Our target was a carrier domain-containing protein, and our binder was a nanobody. None of the structures or outcomes here was measured: each effect came from comparing how a computational model rated the predicted interfaces.

The target sequence: MTSTDLAAEIHEYIVATFLDGEDGEDLTHDYDLIASGVIDSLGLVRMVSHIGRLYELPVDDLDFGPDDFRSIAAITAFIGANSRALAA

The starting nanobody: QVQLVESGGGSVQAGGSLRLSCAASGQTGGILLMGWFRQAPGKEREGVAALLIKFGMTYYADSVKGRFTVSLDNAKNTVYLQMNSLKPEDTALYYCAAQRLSDDVSYLGPNYDYWGQGTQVTVSA

Computed backbone of the complex, before any changes:
Amino acid sequence: MTSTDLAAEIHEYIVATFLDGEDGEDLTHDYDLIASGVIDSLGLVRMVSHIGRLYELPVDDLDFGPDDFRSIAAITAFIGANSRALAA
Amino acid sequence: QVQLVESGGGSVQAGGSLRLSCAASGQTGGILLMGWFRQAPGKEREGVAALLIKFGMTYYADSVKGRFTVSLDNAKNTVYLQMNSLKPEDTALYYCAAQRLSDDVSYLGPNYDYWGQGTQVTVSA
């Protein structure tokens, strides 16, 4: 899977989960999802659980914080660097 | 397996302060959320405060906002609840709780995975 394909998957997830499926075409990959309120603190937990399971991230062993989930670009990079499912 | 041990409860007059501690031991690496709950006699257990450990974010029940502060000491695997400006209605058995990563998380909801035995806080008028 390419980073472009992964970013598109994350964009779709954000739109479906945090924007109620509304058109997210204005949502750039650098848009701050936390400061904007698109993802609140409960949403961060839901997202970490979802992507951790889907992309087999070793969340118990990973050192991460809010910056890793602040934008679509950040989330994509975090998954790409740490996914056991994508490392194959 | 995670064990939680609360301490720091006691009796204090209204307007006073107490600091509760919750020491976590065992396989704590997967704990994402730690919370404080309380139960007064004849009442349902209620969420008081929660800390999202990896993100440093906090949430408080409206009844304690501005008076209570939750914090973490990573070196000691210990979460604190600083309780200031205590009122008689804060009298309760206070529980520490911890939650592993899950799809179905609520900061002050009852679905935490691990619970301590509780520490009593009594606030006199």

Numbering runs sequentially along each chain, without antibody conventions.

The nanobody began with its three binding loops against a mostly helical surface. Leu32 in CDR1 and Leu52 in CDR2 rested on the target's Val45. Also in CDR2, Lys54 and Phe55 met the target's loop around Phe64, while Met57 lay against its Ser41 and Leu44. CDR3 followed the target's helix, with Tyr107 at one end and Asp103 at the other.

Every swap was made in the nanobody, and each variant was compared with the best design so far, which I'll call the reference.

## Variant 1: position 55

We begin with phenylalanine 55 to proline, and predicted affinity fell. The phenylalanine ring had covered a largely nonpolar patch formed by the target's Leu44, Val48, Phe64, Gly65, Pro66 and Phe69. With proline, the model could not place the nanobody reliably. Proline offers less surface and constrains the backbone, and either could have mattered.

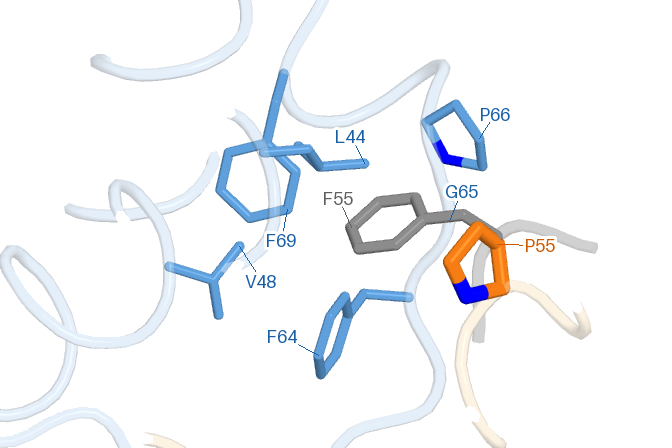
Phenylalanine 55 to proline, with the old side chain gray, the new one orange, and target residues including Leu44, Phe64 and Phe69 blue. These views use one predicted model apiece and draw its polar contacts as dashes; the text goes by what most predictions agree on, which may be fewer bonds.

## Variant 2: positions 54, 103 and 107

This variant combined lysine 54 to tyrosine, aspartate 103 to tyrosine and tyrosine 107 to threonine. It ranked lower. The original side chains had hydrogen-bonded to the target's Leu62 backbone, Ser49 and Ser41, respectively, and Asp103 had formed a salt bridge with the target's Arg53. No dependable arrangement emerged, so we cannot single out a swap.

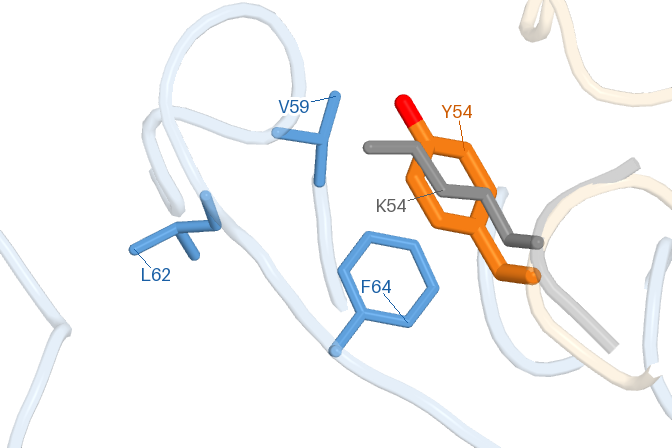
Lysine 54 to tyrosine, beside the target's Val59, Leu62 and Phe64.

## Variant 3: positions 101 and 103

With leucine 101 to methionine and aspartate 103 to tyrosine, computed binding went down. Leu101 had nestled against the target's Val48, Ser49 and Val59; the new complex was too uncertain to read. Losing the negative charge opposite the target's Arg53 is a plausible cause, though methionine may have contributed.

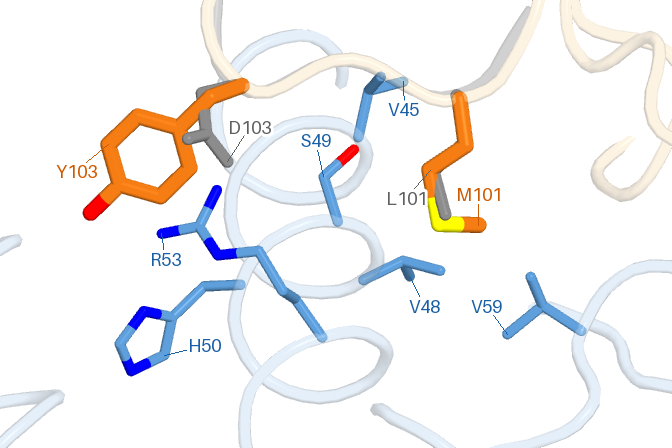
Leucine 101 to methionine and aspartate 103 to tyrosine, near the target's Val48, Ser49 and Arg53.

## Variant 4: positions 32 and 103

Next came leucine 32 to tryptophan and aspartate 103 to glutamate, and predicted affinity rose. Leucine had reached only the target's Val45. Tryptophan also spread across its Val48, Val59 and Phe64 and hydrogen-bonded to its Asp60, a good use of a broad ring carrying a hydrogen-bond donor. Glu103 kept the salt bridge to the target's Arg53, trading hydrogen bonds with Ser49 for contact with His50. The nanobody's Phe55 and Met57 lost some nonpolar contact. Both swaps entered the reference.

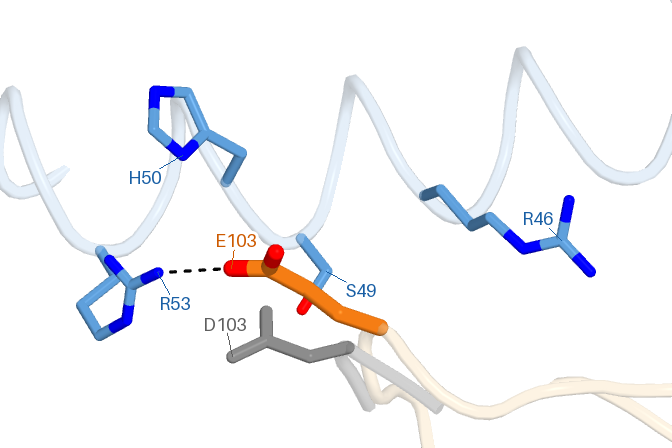
Aspartate 103 to glutamate, alongside the target's Ser49, His50 and Arg53.

## Variant 5: positions 102, 103 and 107

Serine 102 to threonine, glutamate 103 to glutamine and tyrosine 107 to valine together ranked lower. Position 102 only grazed the target either way. Neutral Gln103 lay against the target's Arg46 and Ser49 without bridging to Arg53. Val107 still touched the target's Leu42 but could not hydrogen-bond to Ser41, although the nanobody's Tyr59 picked up that serine. Either polar loss could explain the drop.

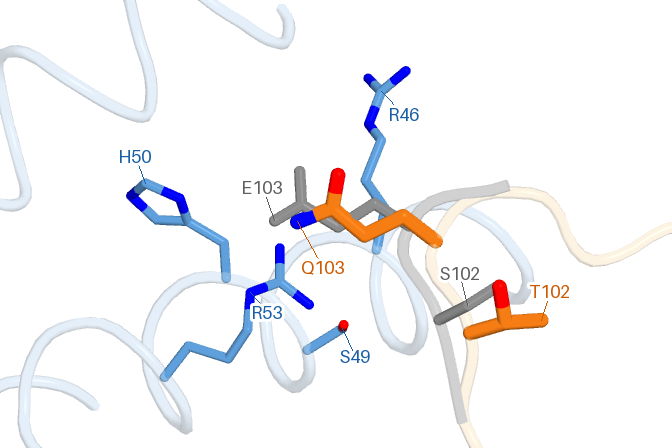
Glutamate 103 to glutamine and serine 102 to threonine, by the target's Arg46, Ser49 and Arg53.

## Variant 6: position 107

Tyrosine 107 to lysine, on its own, sent computed binding down. Tyrosine had offered a ring to the target's Leu42 and a hydrogen bond to its Ser41, whereas lysine found no lasting partner. Gains in CDR2 did not compensate, which suggests that the tyrosine's contacts mattered.

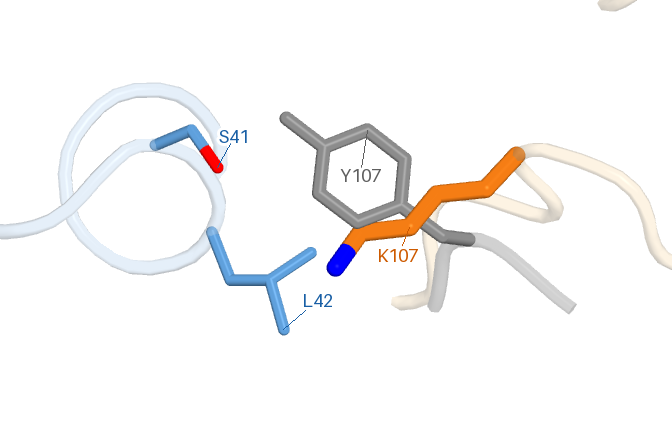
Tyrosine 107 to lysine, next to the target's Ser41 and Leu42.

## Variant 7: position 103

Taking glutamate 103 to aspartate left predicted affinity about level. The shorter acid kept the salt bridge with the target's Arg53 and exchanged His50 contact for a hydrogen bond to Ser49. Either acid apparently served, which points to Trp32 as the source of the gain in variant 4. The reference kept glutamate.

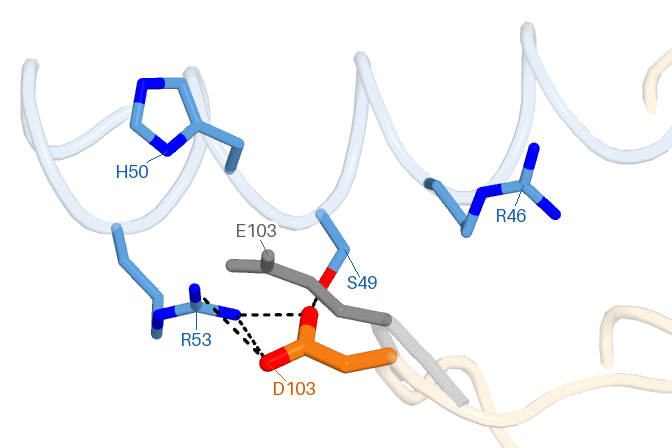
Glutamate 103 to aspartate, facing the target's Ser49, His50 and Arg53.

## Variant 8: positions 29 and 55

For glycine 29 to proline with phenylalanine 55 to leucine, predicted affinity fell. Pro29 merely brushed the target's Asp60 and Asp61, and Leu55 retained the ring's partners, the target's Leu44, Phe64, Gly65 and Pro66. The contacts don't explain this result; a stiffer CDR1 or thinner coverage by leucine might.

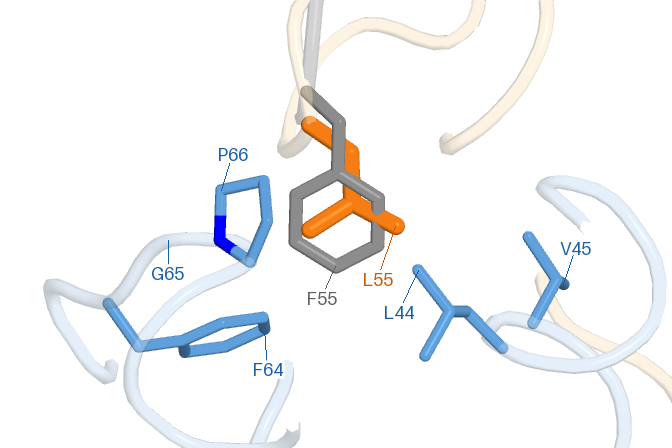
Phenylalanine 55 to leucine, against the target's Leu44, Phe64 and Pro66.

## Variant 9: position 54

Here the only swap was lysine 54 to alanine, and computed binding went down sharply. Lysine had leaned on the target's Phe64 and hydrogen-bonded to its Leu62 backbone. Alanine lacks both the long carbon chain and the amino group, and the model no longer settled on a placement. Lysine probably helped secure CDR2 to that target loop.

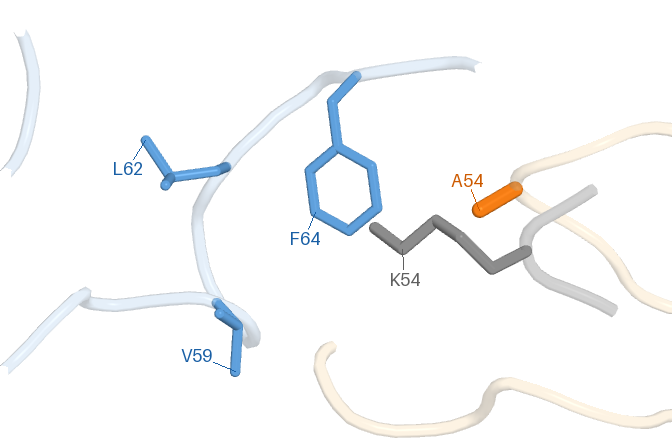
Lysine 54 to alanine, near the target's Val59, Leu62 and Phe64.

## Variant 10: positions 30 and 107

The pairing of glycine 30 to tyrosine and tyrosine 107 to glutamate ranked lower. Tyr30 made fuller contact with the target's Asp60, and Glu107 preserved the contacts with its Ser41 and Leu42. The nanobody's Lys54 shifted its hydrogen bond from the target's Leu62 backbone to that of Asp60. No clear cause appears, though a charge may suit the neighboring leucine less well than a ring.

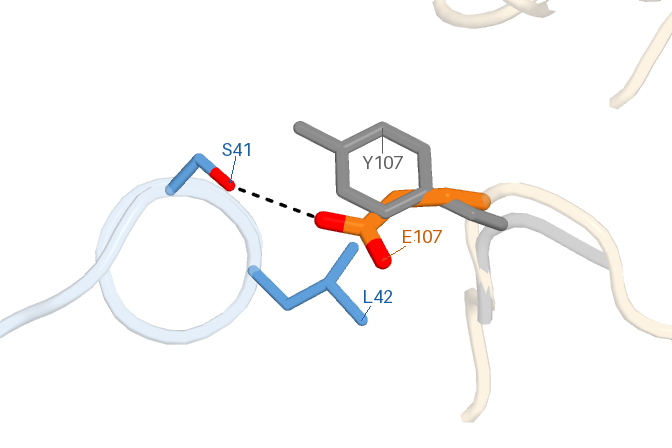
Tyrosine 107 to glutamate, beside the target's Ser41 and Leu42.

## Variant 11: positions 55, 101 and 103

Now take phenylalanine 55 to leucine, leucine 101 to glutamine and glutamate 103 to glutamine. Predicted affinity fell steeply, and the model offered no trustworthy complex. These swaps removed the ring beside the target's Phe64, put a polar group near its Val45 and neutralized the partner of its Arg53. Their costs may have accumulated.

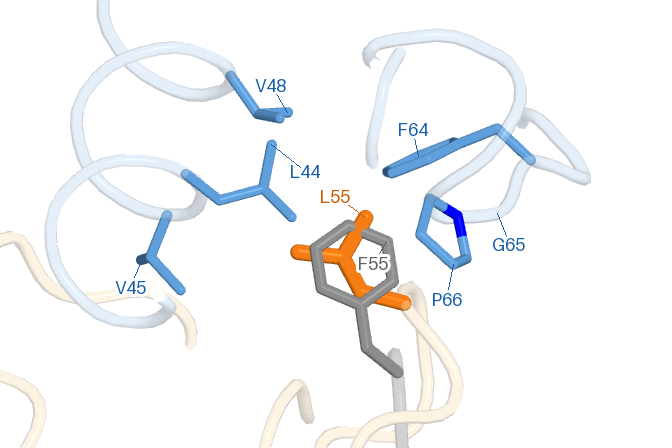
Phenylalanine 55 to leucine, with the target's Leu44, Val45, Phe64 and Pro66.

## Variant 12: position 29

Glycine 29 to arginine ranked about even with the reference and was not kept. Glycine had only skimmed the target's Asp60; arginine lay against it and formed a salt bridge with Asp61. Perhaps pairing these charges gained little more than it cost to take them away from water.

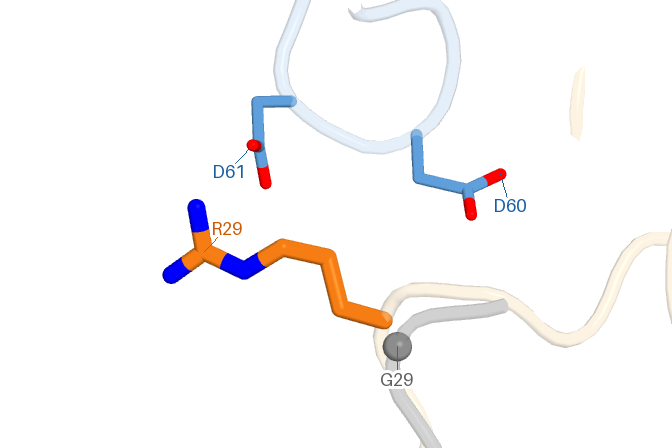
Glycine 29 to arginine, by the target's Asp60 and Asp61.

## Variant 13: positions 54, 103 and 107

With lysine 54 to leucine, glutamate 103 to tryptophan and tyrosine 107 to tryptophan, computed binding went far down. The old residues had made polar links to the target's Leu62 backbone, Arg53 and Ser41. The new position was unresolved, but greasier side chains seemingly could not, as a set, replace those links.

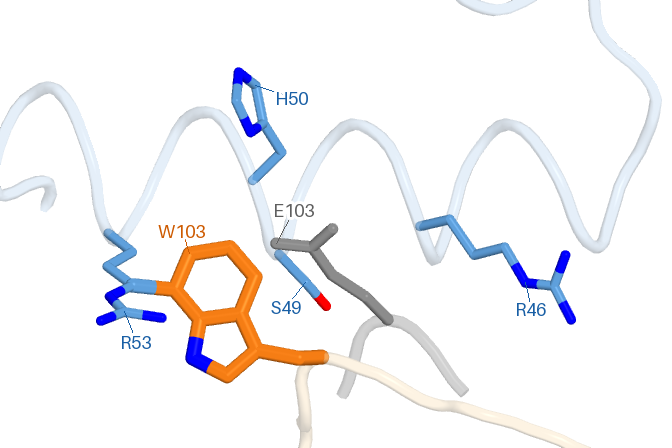
Glutamate 103 to tryptophan, near the target's Ser49, His50 and Arg53.

## Variant 14: position 57

Methionine 57 to tyrosine ranked higher and became the reference. Both side chains rested on the target's Ser41, and the nanobody's Leu52 now reached it too. So small a change in contacts hardly explains the gain, although a flat, less flexible side chain may have seated CDR2 more snugly.

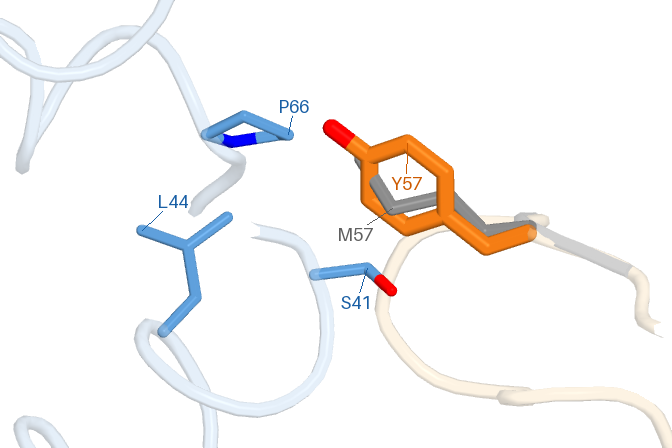
Methionine 57 to tyrosine, alongside the target's Ser41, Leu44 and Pro66.

## Variant 15: position 29

Glycine 29 to arginine returned, now alongside Tyr57, and computed binding was essentially unchanged. Arginine again bridged to the target's Asp61, where glycine had been out of reach. That salt bridge alone seemed to add little, and the reference stayed as it was.

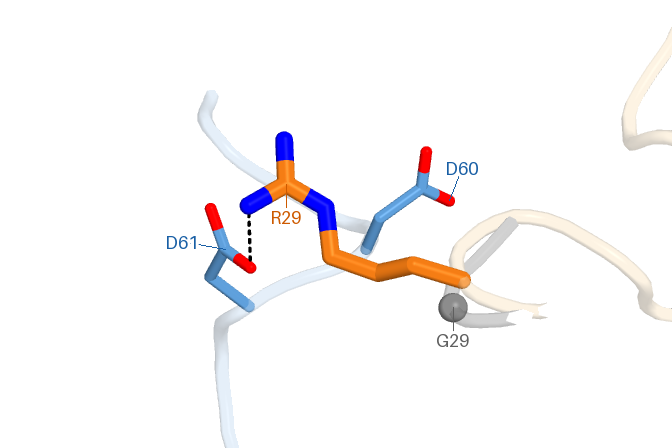
Glycine 29 to arginine, opposite the target's Asp60 and Asp61.

## Variant 16: positions 52, 54 and 57

This one carried leucine 52 to isoleucine, lysine 54 to glycine and tyrosine 57 to methionine. Predicted affinity fell. Ile52 kept the target's Ser41 and Val45, and Met57 touched its Ser41, Leu44 and Pro66. Gly54 lost the hydrogen bond to the target's Leu62 backbone and scarcely reached Phe64. Earlier single swaps make both the lost lysine and the lost tyrosine likely contributors.

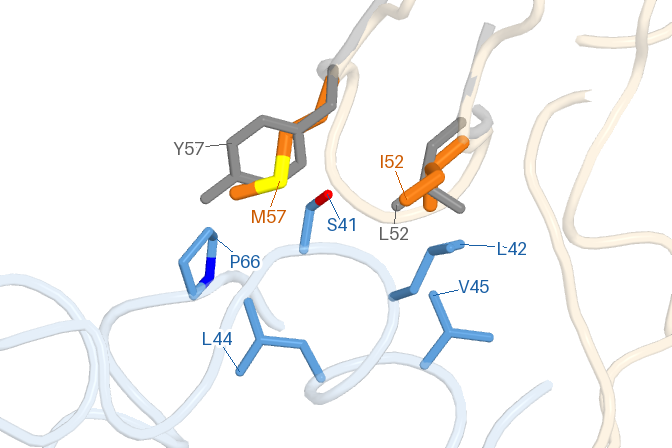
Tyrosine 57 to methionine and leucine 52 to isoleucine, around the target's Ser41, Leu44, Val45 and Pro66.

## Variant 17: positions 29, 30 and 105

When glycine 29 to arginine joined glycine 30 to lysine and valine 105 to methionine, computed binding went up. Arg29 bridged to the target's Asp61, while Lys30 only brushed Asp60. Met105 kept the target's Val45 but lost Leu42. The nanobody's Phe55 and Tyr57 gained the target's Phe69 and Leu44, respectively, and Lys54 switched to the target's Asp60 backbone.

Arginine alone had made little difference, so the gain probably needed another swap, perhaps through extra positive charge near the acids or a subtle repositioning. All three entered the reference.

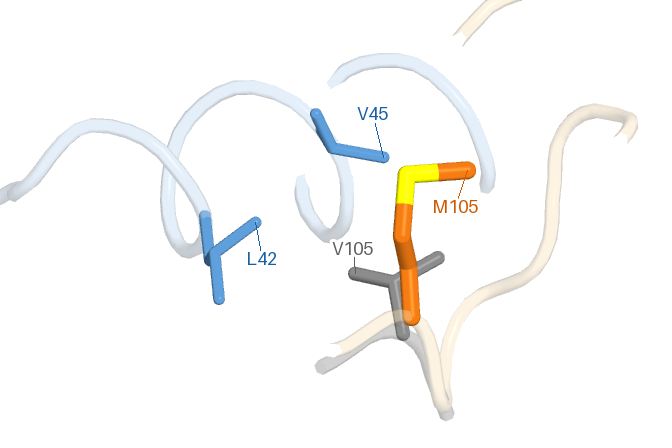
Valine 105 to methionine, next to the target's Leu42 and Val45.

## Variant 18: positions 29, 54 and 105

Arginine 29 to serine, lysine 54 to arginine and methionine 105 to isoleucine ranked lower as a group. Ser29 gave up the salt bridge to the target's Asp61. Arg54 hydrogen-bonded to the target's Val59 and Asp60 backbone but left Phe64. Ile105 stayed on the target's Val45 and, through its backbone, hydrogen-bonded to Arg46. The added bonds apparently did not offset the losses, and none of these swaps was kept.

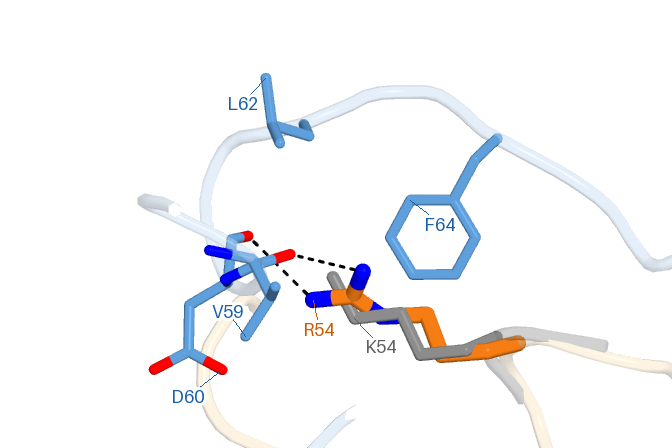
Lysine 54 to arginine, among the target's Val59, Asp60, Leu62 and Phe64.

## The design and its target

The best design overall was variant 17: QVQLVESGGGSVQAGGSLRLSCAASGQTRKIWLMGWFRQAPGKEREGVAALLIKFGYTYYADSVKGRFTVSLDNAKNTVYLQMNSLKPEDTALYYCAAQRLSEDMSYLGPNYDYWGQGTQVTVSA

It differed from the start at Arg29, Lys30, Trp32, Tyr57, Glu103 and Met105. It ranked far higher than the starting nanobody, though its predicted interface carried only moderate confidence.

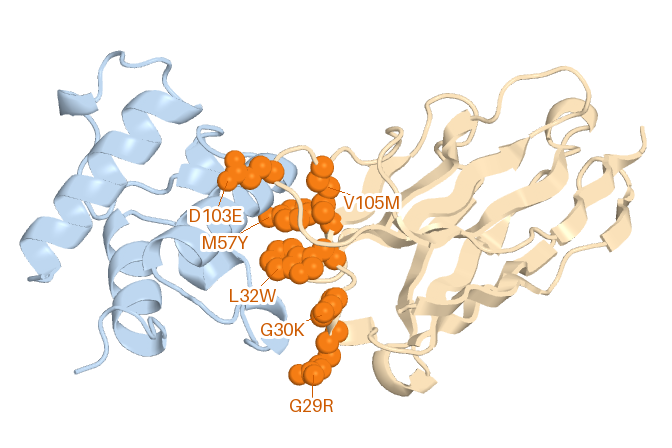
The whole final complex, with the target pale blue, the nanobody pale orange and side chains that differ from the start as orange spheres.

So what did this target want? The predictions favored aromatic side chains over its nonpolar surface: tryptophan at nanobody position 32 across the target's Val45, Val48, Val59 and Phe64, phenylalanine at 55 over its Leu44 and Phe64 patch, and tyrosine at 57 by its Ser41.

Around these, they favored lysine at 54 to reach the backbone near the target's Asp60 and Leu62, either acid at 103 facing its Arg53, and tyrosine at 107 for its Ser41 and Leu42. Positive charges at 29 and 30 and methionine at 105 were supported only as a group.

The clearest things to avoid were proline at 55, alanine at 54 and lysine at 107, each of which lowered predicted affinity alone. Every variant without an acid at 103 also ranked lower, though always with other swaps present.